# A nanobody against a 4Fe-4S ferredoxin-type protein

A site built from loops and short helices, with hydrophobic side chains lying among lysines and polar groups, poses a problem of mixed chemistry: a binder must cover the greasy parts while compensating any polar group it takes away from water. The target here is a 4Fe-4S ferredoxin-type domain-containing protein from unclassified Bacteroidota, and the binder is a 114-residue nanobody.

Target sequence: MKLNFFNYNNTKTDFISLNTKNCKACWKCISNCPEKIITKIVFFNHRHISLKDPNKCIGCFTCIKVCKFETIIKII

Starting nanobody: QVQLVESGGGLVQVGGSLRLSCVVSGSTFRYALIGWYRQAPGKRREMVADINFLDETDYAGSVKGRFTISRDNAKKTSYLQMNNVKPEDTGVYYCRLLFRGDYWGQGTQVTVSS

Backbone model:
């Protein structure tokens, strides 16, 4: 089994894509993800969401519902 | 495959009440984002209400305080309770399900008579 520190698709699942430039760091999407695949990046001036386990996305689109800033885009 | 069937539409007097139902088959219901939308003749389809798997709801400003969205996971059914209806509530009401796809019902007509 191979541990993967970096996921090359850390902004995309089969159902959604992140435009992290639009993220305002409200974190509402993190608490609303049933598989808890959304994580925060806080590093100097960078405050936005990222994905830690994109393959676990179940396609519920709740994250899009709660995001007011067009950070999370349906790609289906 | 995935089917959404709306029912409960019809004629209702101004100030009256009506309950719409949307029965879902062929998809996991529990985690779905369920929405109700409406379209009046000559107008764009607009969001009325939605509800997520945590039972968090949102409403269009024009229906807030009068309409209530709910869901019943055991019956795979969403309800839209319409109270104190107004003439501007007239239109075709559509159920929408977002789970691994984006699915719409065929709609049910609501007509508010004065």
């Amino acid at each position: 089994m191979k541990l993967n520190f970096f996921n090359y698709n850390n902004t995309k699942t089969d159902f959604i894509s992140l435009n992290t430039k639009n993220c305002k760091a409200c974190w509402k999407c993190i608490s609303n993800c049933p598989e808890k695949i959304i994580t925060k990046i806080v590093f100097f001036n960078h405050r936005h969401i990222s994905l830690k386990d994109p393959n676990k996305c179940i396609g519920c689109f709740t994250c899009i519902k709660v995001c007011k800033f067009e950070t999370i885009i349906k790609i289906i | 495959q995935v089917q959404l069937v709306e029912s409960g539409g019809g004629l209702v007097q101004v100030g009256g009440s009506l309950r719409l139902s949307c029965v879902v088959s062929g998809s996991t219901f529990r985690y779905a984002l369920i929405g109700w939308y409406r379209q009046a003749p000559g107008k764009r389809r607009e969001m009325v209400a939605d509800i997520n798997f945590l039972d968090e709801t949102d409403y269009a400003g024009s229906v807030k305080g009068r309409f209530t969205i709910s869901r019943d996971n055991a019956k795979k059914t969403s309800y839209l309770q319409m109270n104190n209806v107004k003439p501007e509530d007239t239109g075709v009401y559509y159920c929408r399900l977002l789970f691994r796809g984006d699915y719409w019902g065929q709609g049910t007509q609501v007509t508010v008579s004065s």

All structures and changes in binding are computational predictions, unconfirmed by measurement. Numbering is sequential along each chain and follows no antibody scheme. Residues belong to the binder unless marked as the target's. Each candidate is made from, and compared with, the working design, the best one so far.

1. L98V+F99Q alters two neighbors in CDR3: L98 rests on target F61, and F99 covers target I58, G59 and C60. The pair is predicted to disfavor binding strongly. No reliable pose emerges. A shorter side chain beside a polar one may cover this hydrophobic loop poorly, but the two effects cannot be separated.

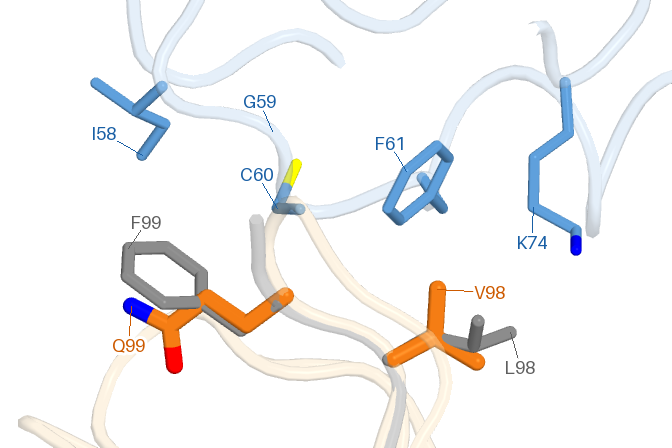
L98V+F99Q overlaid on the earlier pose, with old side chains gray, new ones orange, and target I58 to F61 and K74 blue. The close-ups each come from a single predicted structure, whose polar contacts are dashed; some don't hold up in repeat predictions, and the text doesn't count them.

2. R100L replaces a CDR3 arginine that lies against target F15 and makes a backbone-to-backbone hydrogen bond with target G59. In predicted binding, the variant is severely impaired. Its placement is uncertain. Leucine offers the same backbone groups, so the loss presumably reflects arginine's reach or charge.

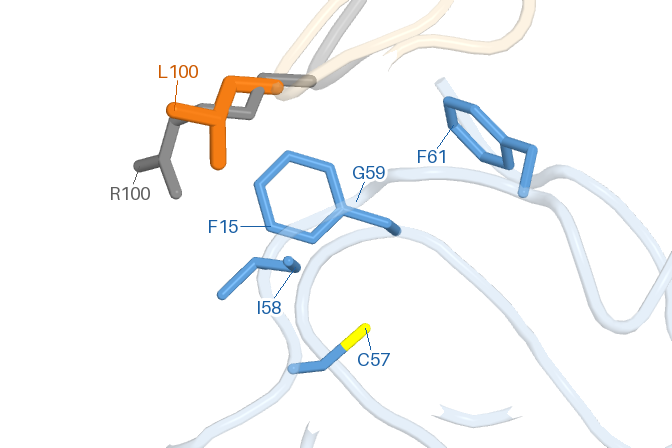
R100L beside target F15, I58, G59 and F61.

3. I51V+R96K+L98M changes I51 in CDR2, which has no persistent target contact, and two CDR3 residues: R96, near the like charge of target K74, and L98, on target F61. The set roughly matches the working design in the predictions and is not adopted. M98 still meets target F61 and K96 remains near target K74, while N52 loses its contact with target K65 and F99 with target G59. Conserved charge and hydrophobicity probably explain the even result.

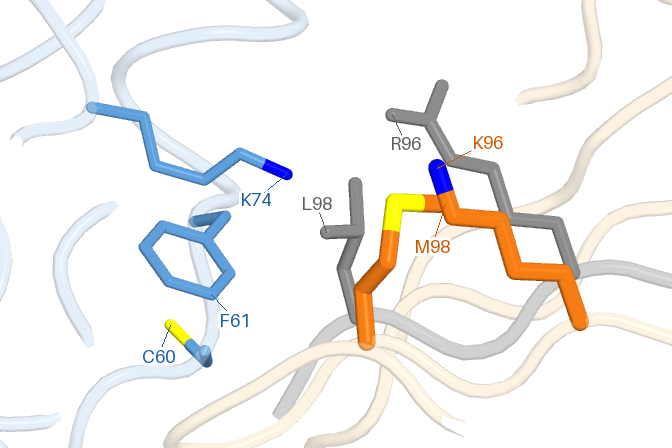
R96K+L98M beside target C60, F61 and K74.

4. Y31F+D50Y+F99I spans all three CDRs. Y31 touches target P34 and I58, D50 forms a salt bridge with target K65, and F99 lies along target I58 to C60. Introducing the set sharply lowers predicted affinity. The model finds no dependable pose. Removing the salt bridge is a plausible cause, though the lost hydroxyl at 31 or ring at 99 could also matter.

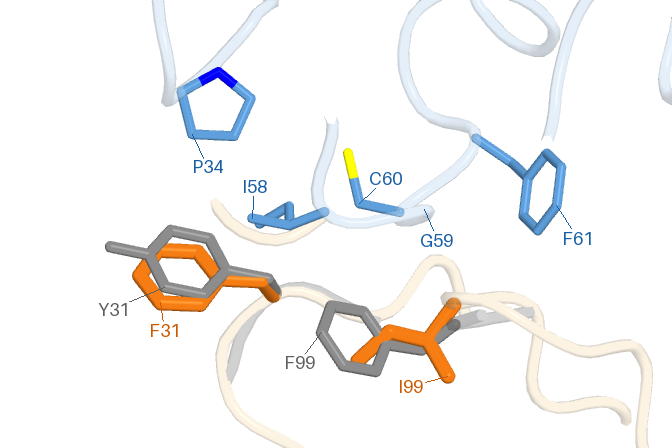
Y31F+F99I overlaid on the earlier pose, near target P34 and I58 to F61.

5. F53G removes a CDR2 ring that sits against target P34 and T62. The substitution is predicted to disfavor binding, and the bound geometry becomes unclear. Glycine offers nothing to lay against the proline and may also loosen the loop.

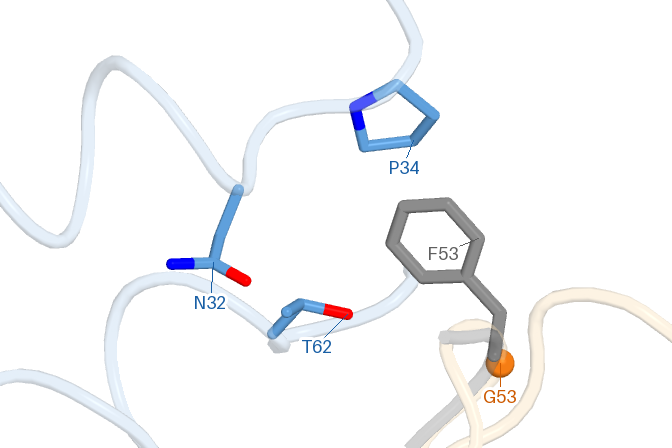
F53G beside target N32, P34 and T62.

6. T28D+L54Q+F99Y changes T28 in CDR1, which lacks a steady partner, L54 in CDR2, which touches target N32, and F99, on target I58 to C60. Computed binding is greatly impaired. With three positions made more polar at once and no trustworthy pose, the contacts cannot identify the cause.

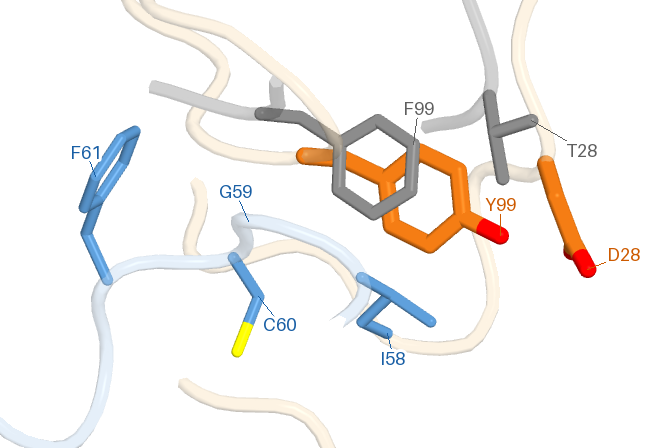
T28D+F99Y with target I58, G59, C60 and F61.

7. D58L+G101H replaces a CDR2 aspartate paired with target K65 and a CDR3 glycine that grazes target F61 and I76. The candidate is predicted to underperform the working design by a wide margin. It has no well-defined pose. Leucine cannot balance the lysine's charge, and histidine may crowd the loop; either could be responsible.

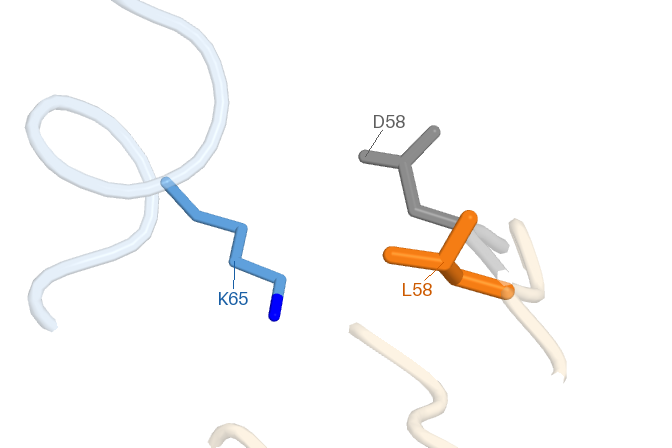
D58L beside target K65.

8. D102G removes the CDR3 carboxylate that forms a salt bridge with target K74. Introducing it lowers expected affinity steeply, leaving no credible complex. The ion pair probably matters in this arrangement, where R96 also lies near that lysine, although added flexibility could contribute.

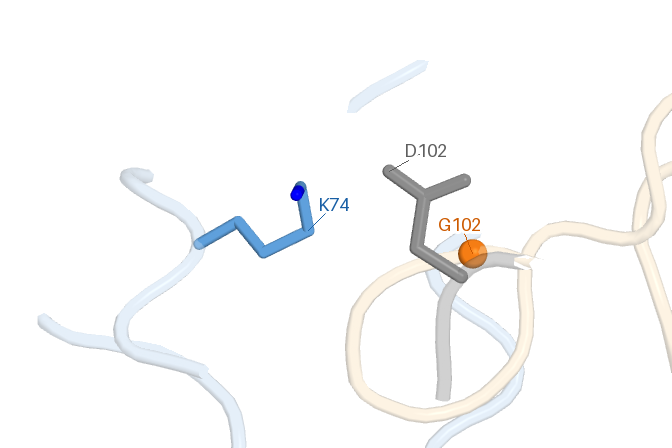
D102G overlaid on the earlier pose, beside target K74.

9. D50W puts an indole in place of the CDR2 aspartate that lies against target K65 and pairs with its charge. The substitution strongly disfavors modelled binding. The nanobody cannot be placed with confidence. As in the set containing D50Y, a bulky neutral ring has replaced a small acid, suggesting a need for charge, compactness or both.

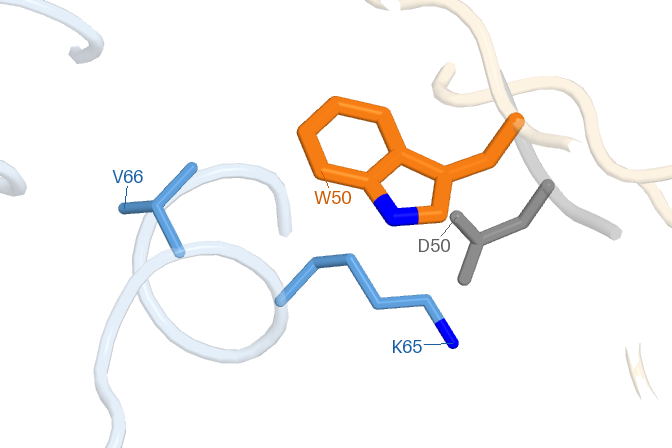
D50W beside target K65 and V66.

10. L54Q alone replaces the CDR2 leucine resting on target N32. Predicted binding is improved, and this becomes the working design. Q54 only brushes target N32, but L33 gains contact with target F61 and N52 gains a hydrogen bond to target T62. An amide may suit this polar spot better and let its neighbors settle. The loss in candidate 6 therefore seems to arise from the other substitutions or the combination.

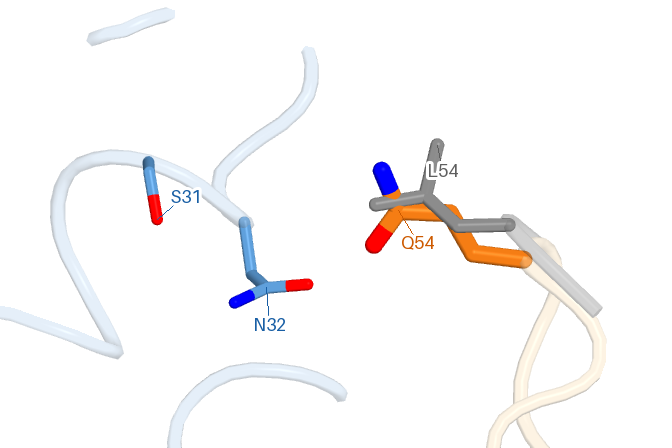
L54Q beside target S31 and N32.

11. F53Y+T57S adds a hydroxyl to the ring on target P34 and T62, and trims a CDR2 threonine in marginal contact with target K65. The pair outperforms the working design in the predictions and is carried forward. Y53 keeps both ring contacts and adds a hydrogen bond to the backbone of target N32, while S57 stays peripheral. That bond is a plausible source of the gain, but neither substitution is tested alone.

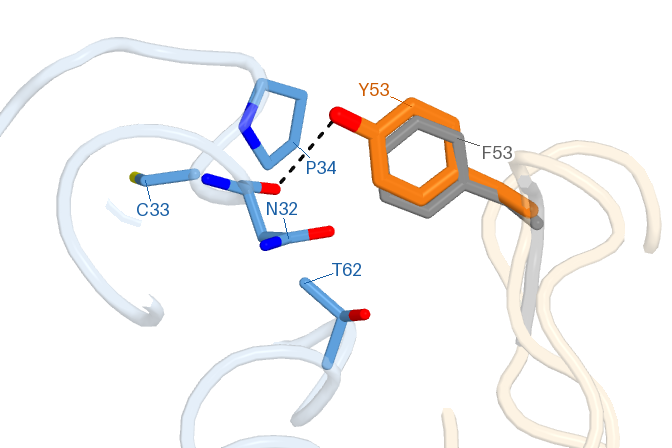
F53Y beside target N32, C33, P34 and T62.

12. L33D+Y53F+E56L changes L33 in CDR1, which touches target F61 and K65; Y53, bonded to the backbone of target N32; and E56 in CDR2, which skims target N32, K65 and V66. Introducing the set greatly lowers computed affinity. No convincing pose remains. A charge beside a phenyl ring, a lost hydrogen bond and one fewer acid near a lysine are all possible costs.

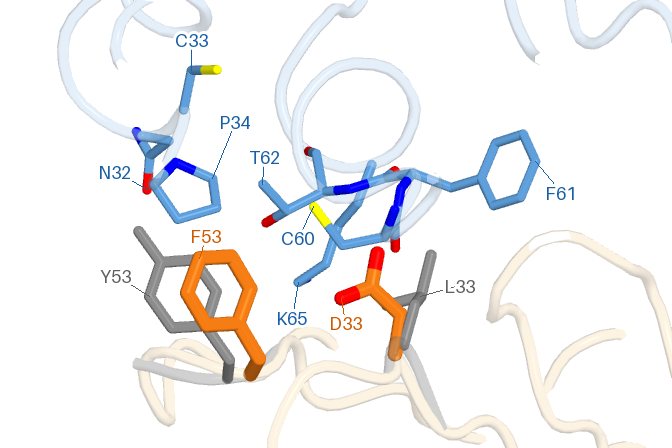
L33D+Y53F overlaid on the earlier pose, near target N32, P34, F61, T62 and K65.

13. Q54R+L98V replaces the glutamine at the edge of target N32 and the leucine that now touches both target F61 and K74. The pair is predicted to disfavor binding heavily, with the pose unresolved. Arginine may be unwelcome on a lysine-rich target, or valine may fall short of its partners in this setting.

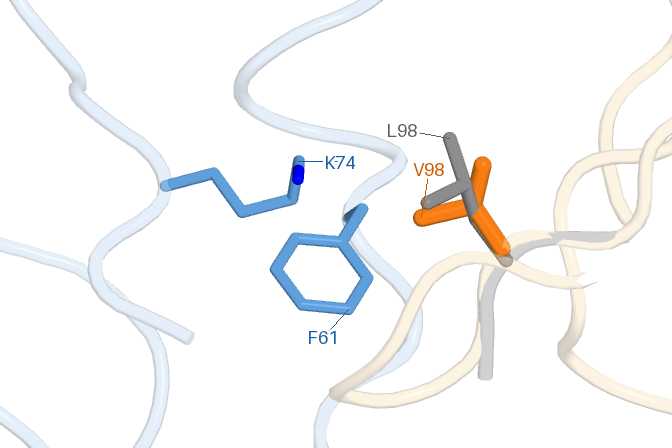
L98V overlaid on the earlier pose, beside target F61 and K74.

14. R100N shortens and neutralizes the residue that leans on target F15 and bonds through its backbone to target G59. The variant's modelled binding is badly impaired, and its placement is unreliable. Since neither leucine nor asparagine stands in for arginine, length or positive charge seems to be what counts.

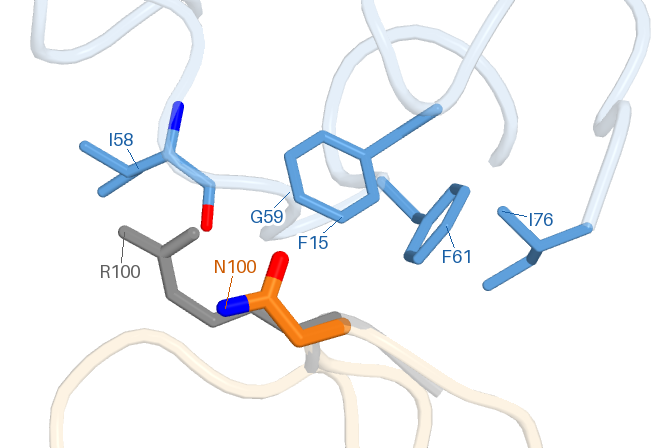
R100N overlaid on the earlier pose, near target F15, I58, G59, F61 and I76.

15. L33Y enlarges the CDR1 residue lying against target F61 and K65. This candidate is predicted to underperform the working design. Y33 keeps target K65 but loses target F61, while N52 gives up its hydrogen bond to target T62 and L98 its contact with target K74. The ring apparently fits poorly among its present neighbors.

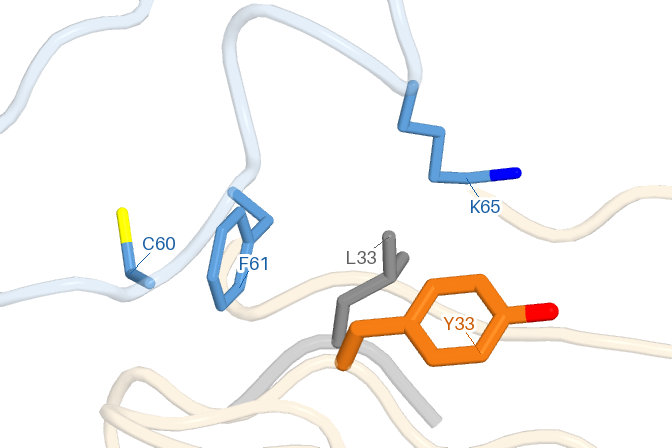
L33Y beside target C60, F61 and K65.

16. L33Y+L98V+F99Y changes L33, on target F61 and K65, together with L98, on target F61 and K74, and F99, on target I58 to C60. Introducing the three raises predicted affinity, and all enter the working design. The pose shifts: Y33 lies on target C60 and F61, V98 nestles among target F15, G59, F61 and I76, and Y99 retains only target I58. Q54 gains a hydrogen bond to target N32, R100 a backbone bond to target I58, and D102 a contact with target I76. In exchange, Y31 leaves target I58, R100 leaves target F15, and D50 keeps only its salt bridge to target K65, without the close packing. Because L33Y alone is unfavorable, the substitutions appear to cooperate, perhaps with the smaller valine making room for tyrosine around target F61. Such dependence would also fit the earlier losses of sets carrying L98V or F99Y without Y33.

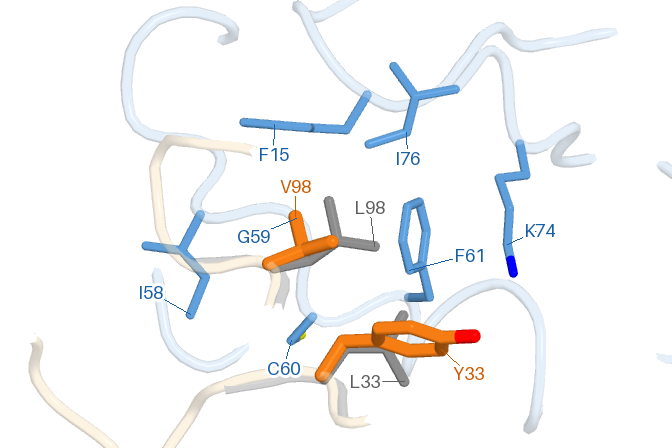
L33Y+L98V, with the old binder overlaid on the new pose, near target F15, G59, C60, F61 and I76.

17. Y53F+Q54R+Y99P alters both CDR2 residues that hydrogen-bond to target N32, along with the tyrosine on target I58. The set strongly disfavors computed binding. No pose is secure enough to interpret. Disturbed bonding to the asparagine may combine with a proline that removes a ring and constrains CDR3.

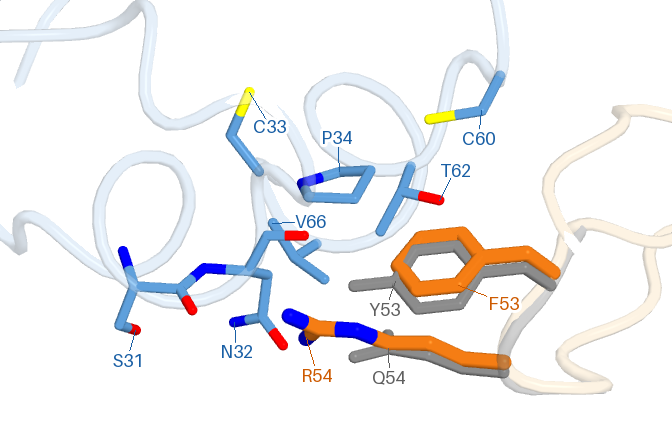
Y53F+Q54R overlaid on the earlier pose, near target S31, N32, P34, C60 and T62.

18. Y33Q+Y53L replaces two rings: Y33, on target C60 and F61, and Y53, which touches target P34, C60 and T62 and bonds to the backbone of target N32. Predicted binding is severely impaired, so the working design stands. The variant has no clear pose; losing two broad surfaces and a hydrogen bond is the likely reason.

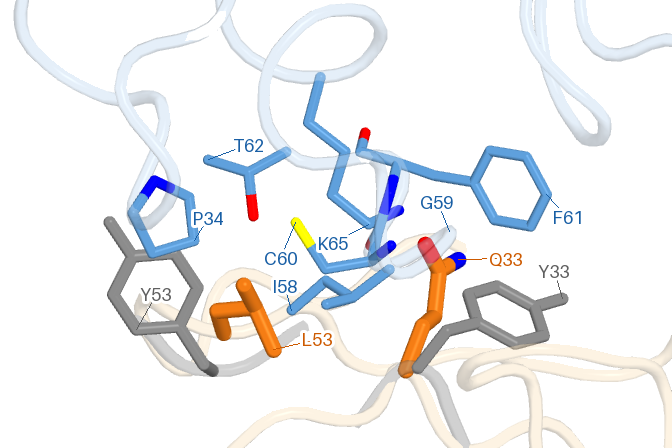
Y33Q+Y53L overlaid on the earlier pose, near target P34, C60, F61 and T62.

The best design is candidate 16, which carries L33Y+F53Y+L54Q+T57S+L98V+F99Y. It is predicted to bind far better than the starting nanobody, and its interface is modelled with confidence.

Final sequence: QVQLVESGGGLVQVGGSLRLSCVVSGSTFRYAYIGWYRQAPGKRREMVADINYQDESDYAGSVKGRFTISRDNAKKTSYLQMNNVKPEDTGVYYCRLVYRGDYWGQGTQVTVSS

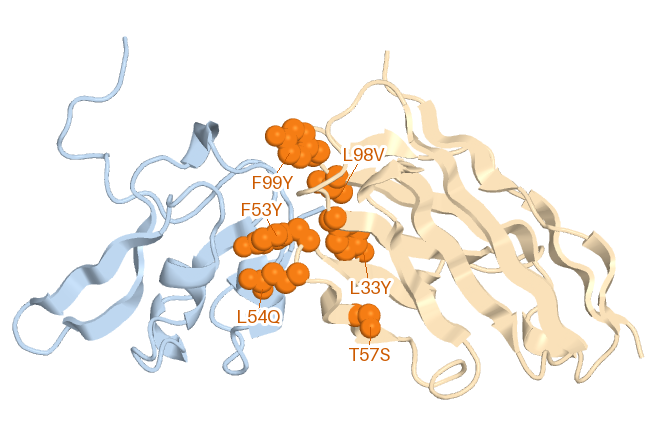
The whole final complex, with the target pale blue, the binder pale orange and side chains that differ from the start as orange spheres.

The predictions favor a binder that covers the target's I58 to F61 loop with hydrophobic side chains matched in size: tyrosine at 33, compact valine at 98 and tyrosine at 99, taken as a set. Beside them they favor a ring at 53 against target P34, with a hydroxyl able to reach the backbone of target N32, and neutral amides at 52 and 54 for target T62 and N32. Y31 adds further cover for target P34.

Around this center, the predictions favor complementary charge. D50 pairs with target K65 and K74, D58 with target K65, and R100 with target E35. Aspartate also looks worth keeping at 102, although it is tested only before the shift that brings it against target I76. The single substitutions to avoid are tryptophan at 50, glycine at 53 or 102, leucine or asparagine at 100, and tyrosine at 33 without its CDR3 partners. Aspartate or glutamine at 33, arginine at 54, leucine at 58 and nonaromatic residues at 99 are also suspect, but appear only in combination with other changes.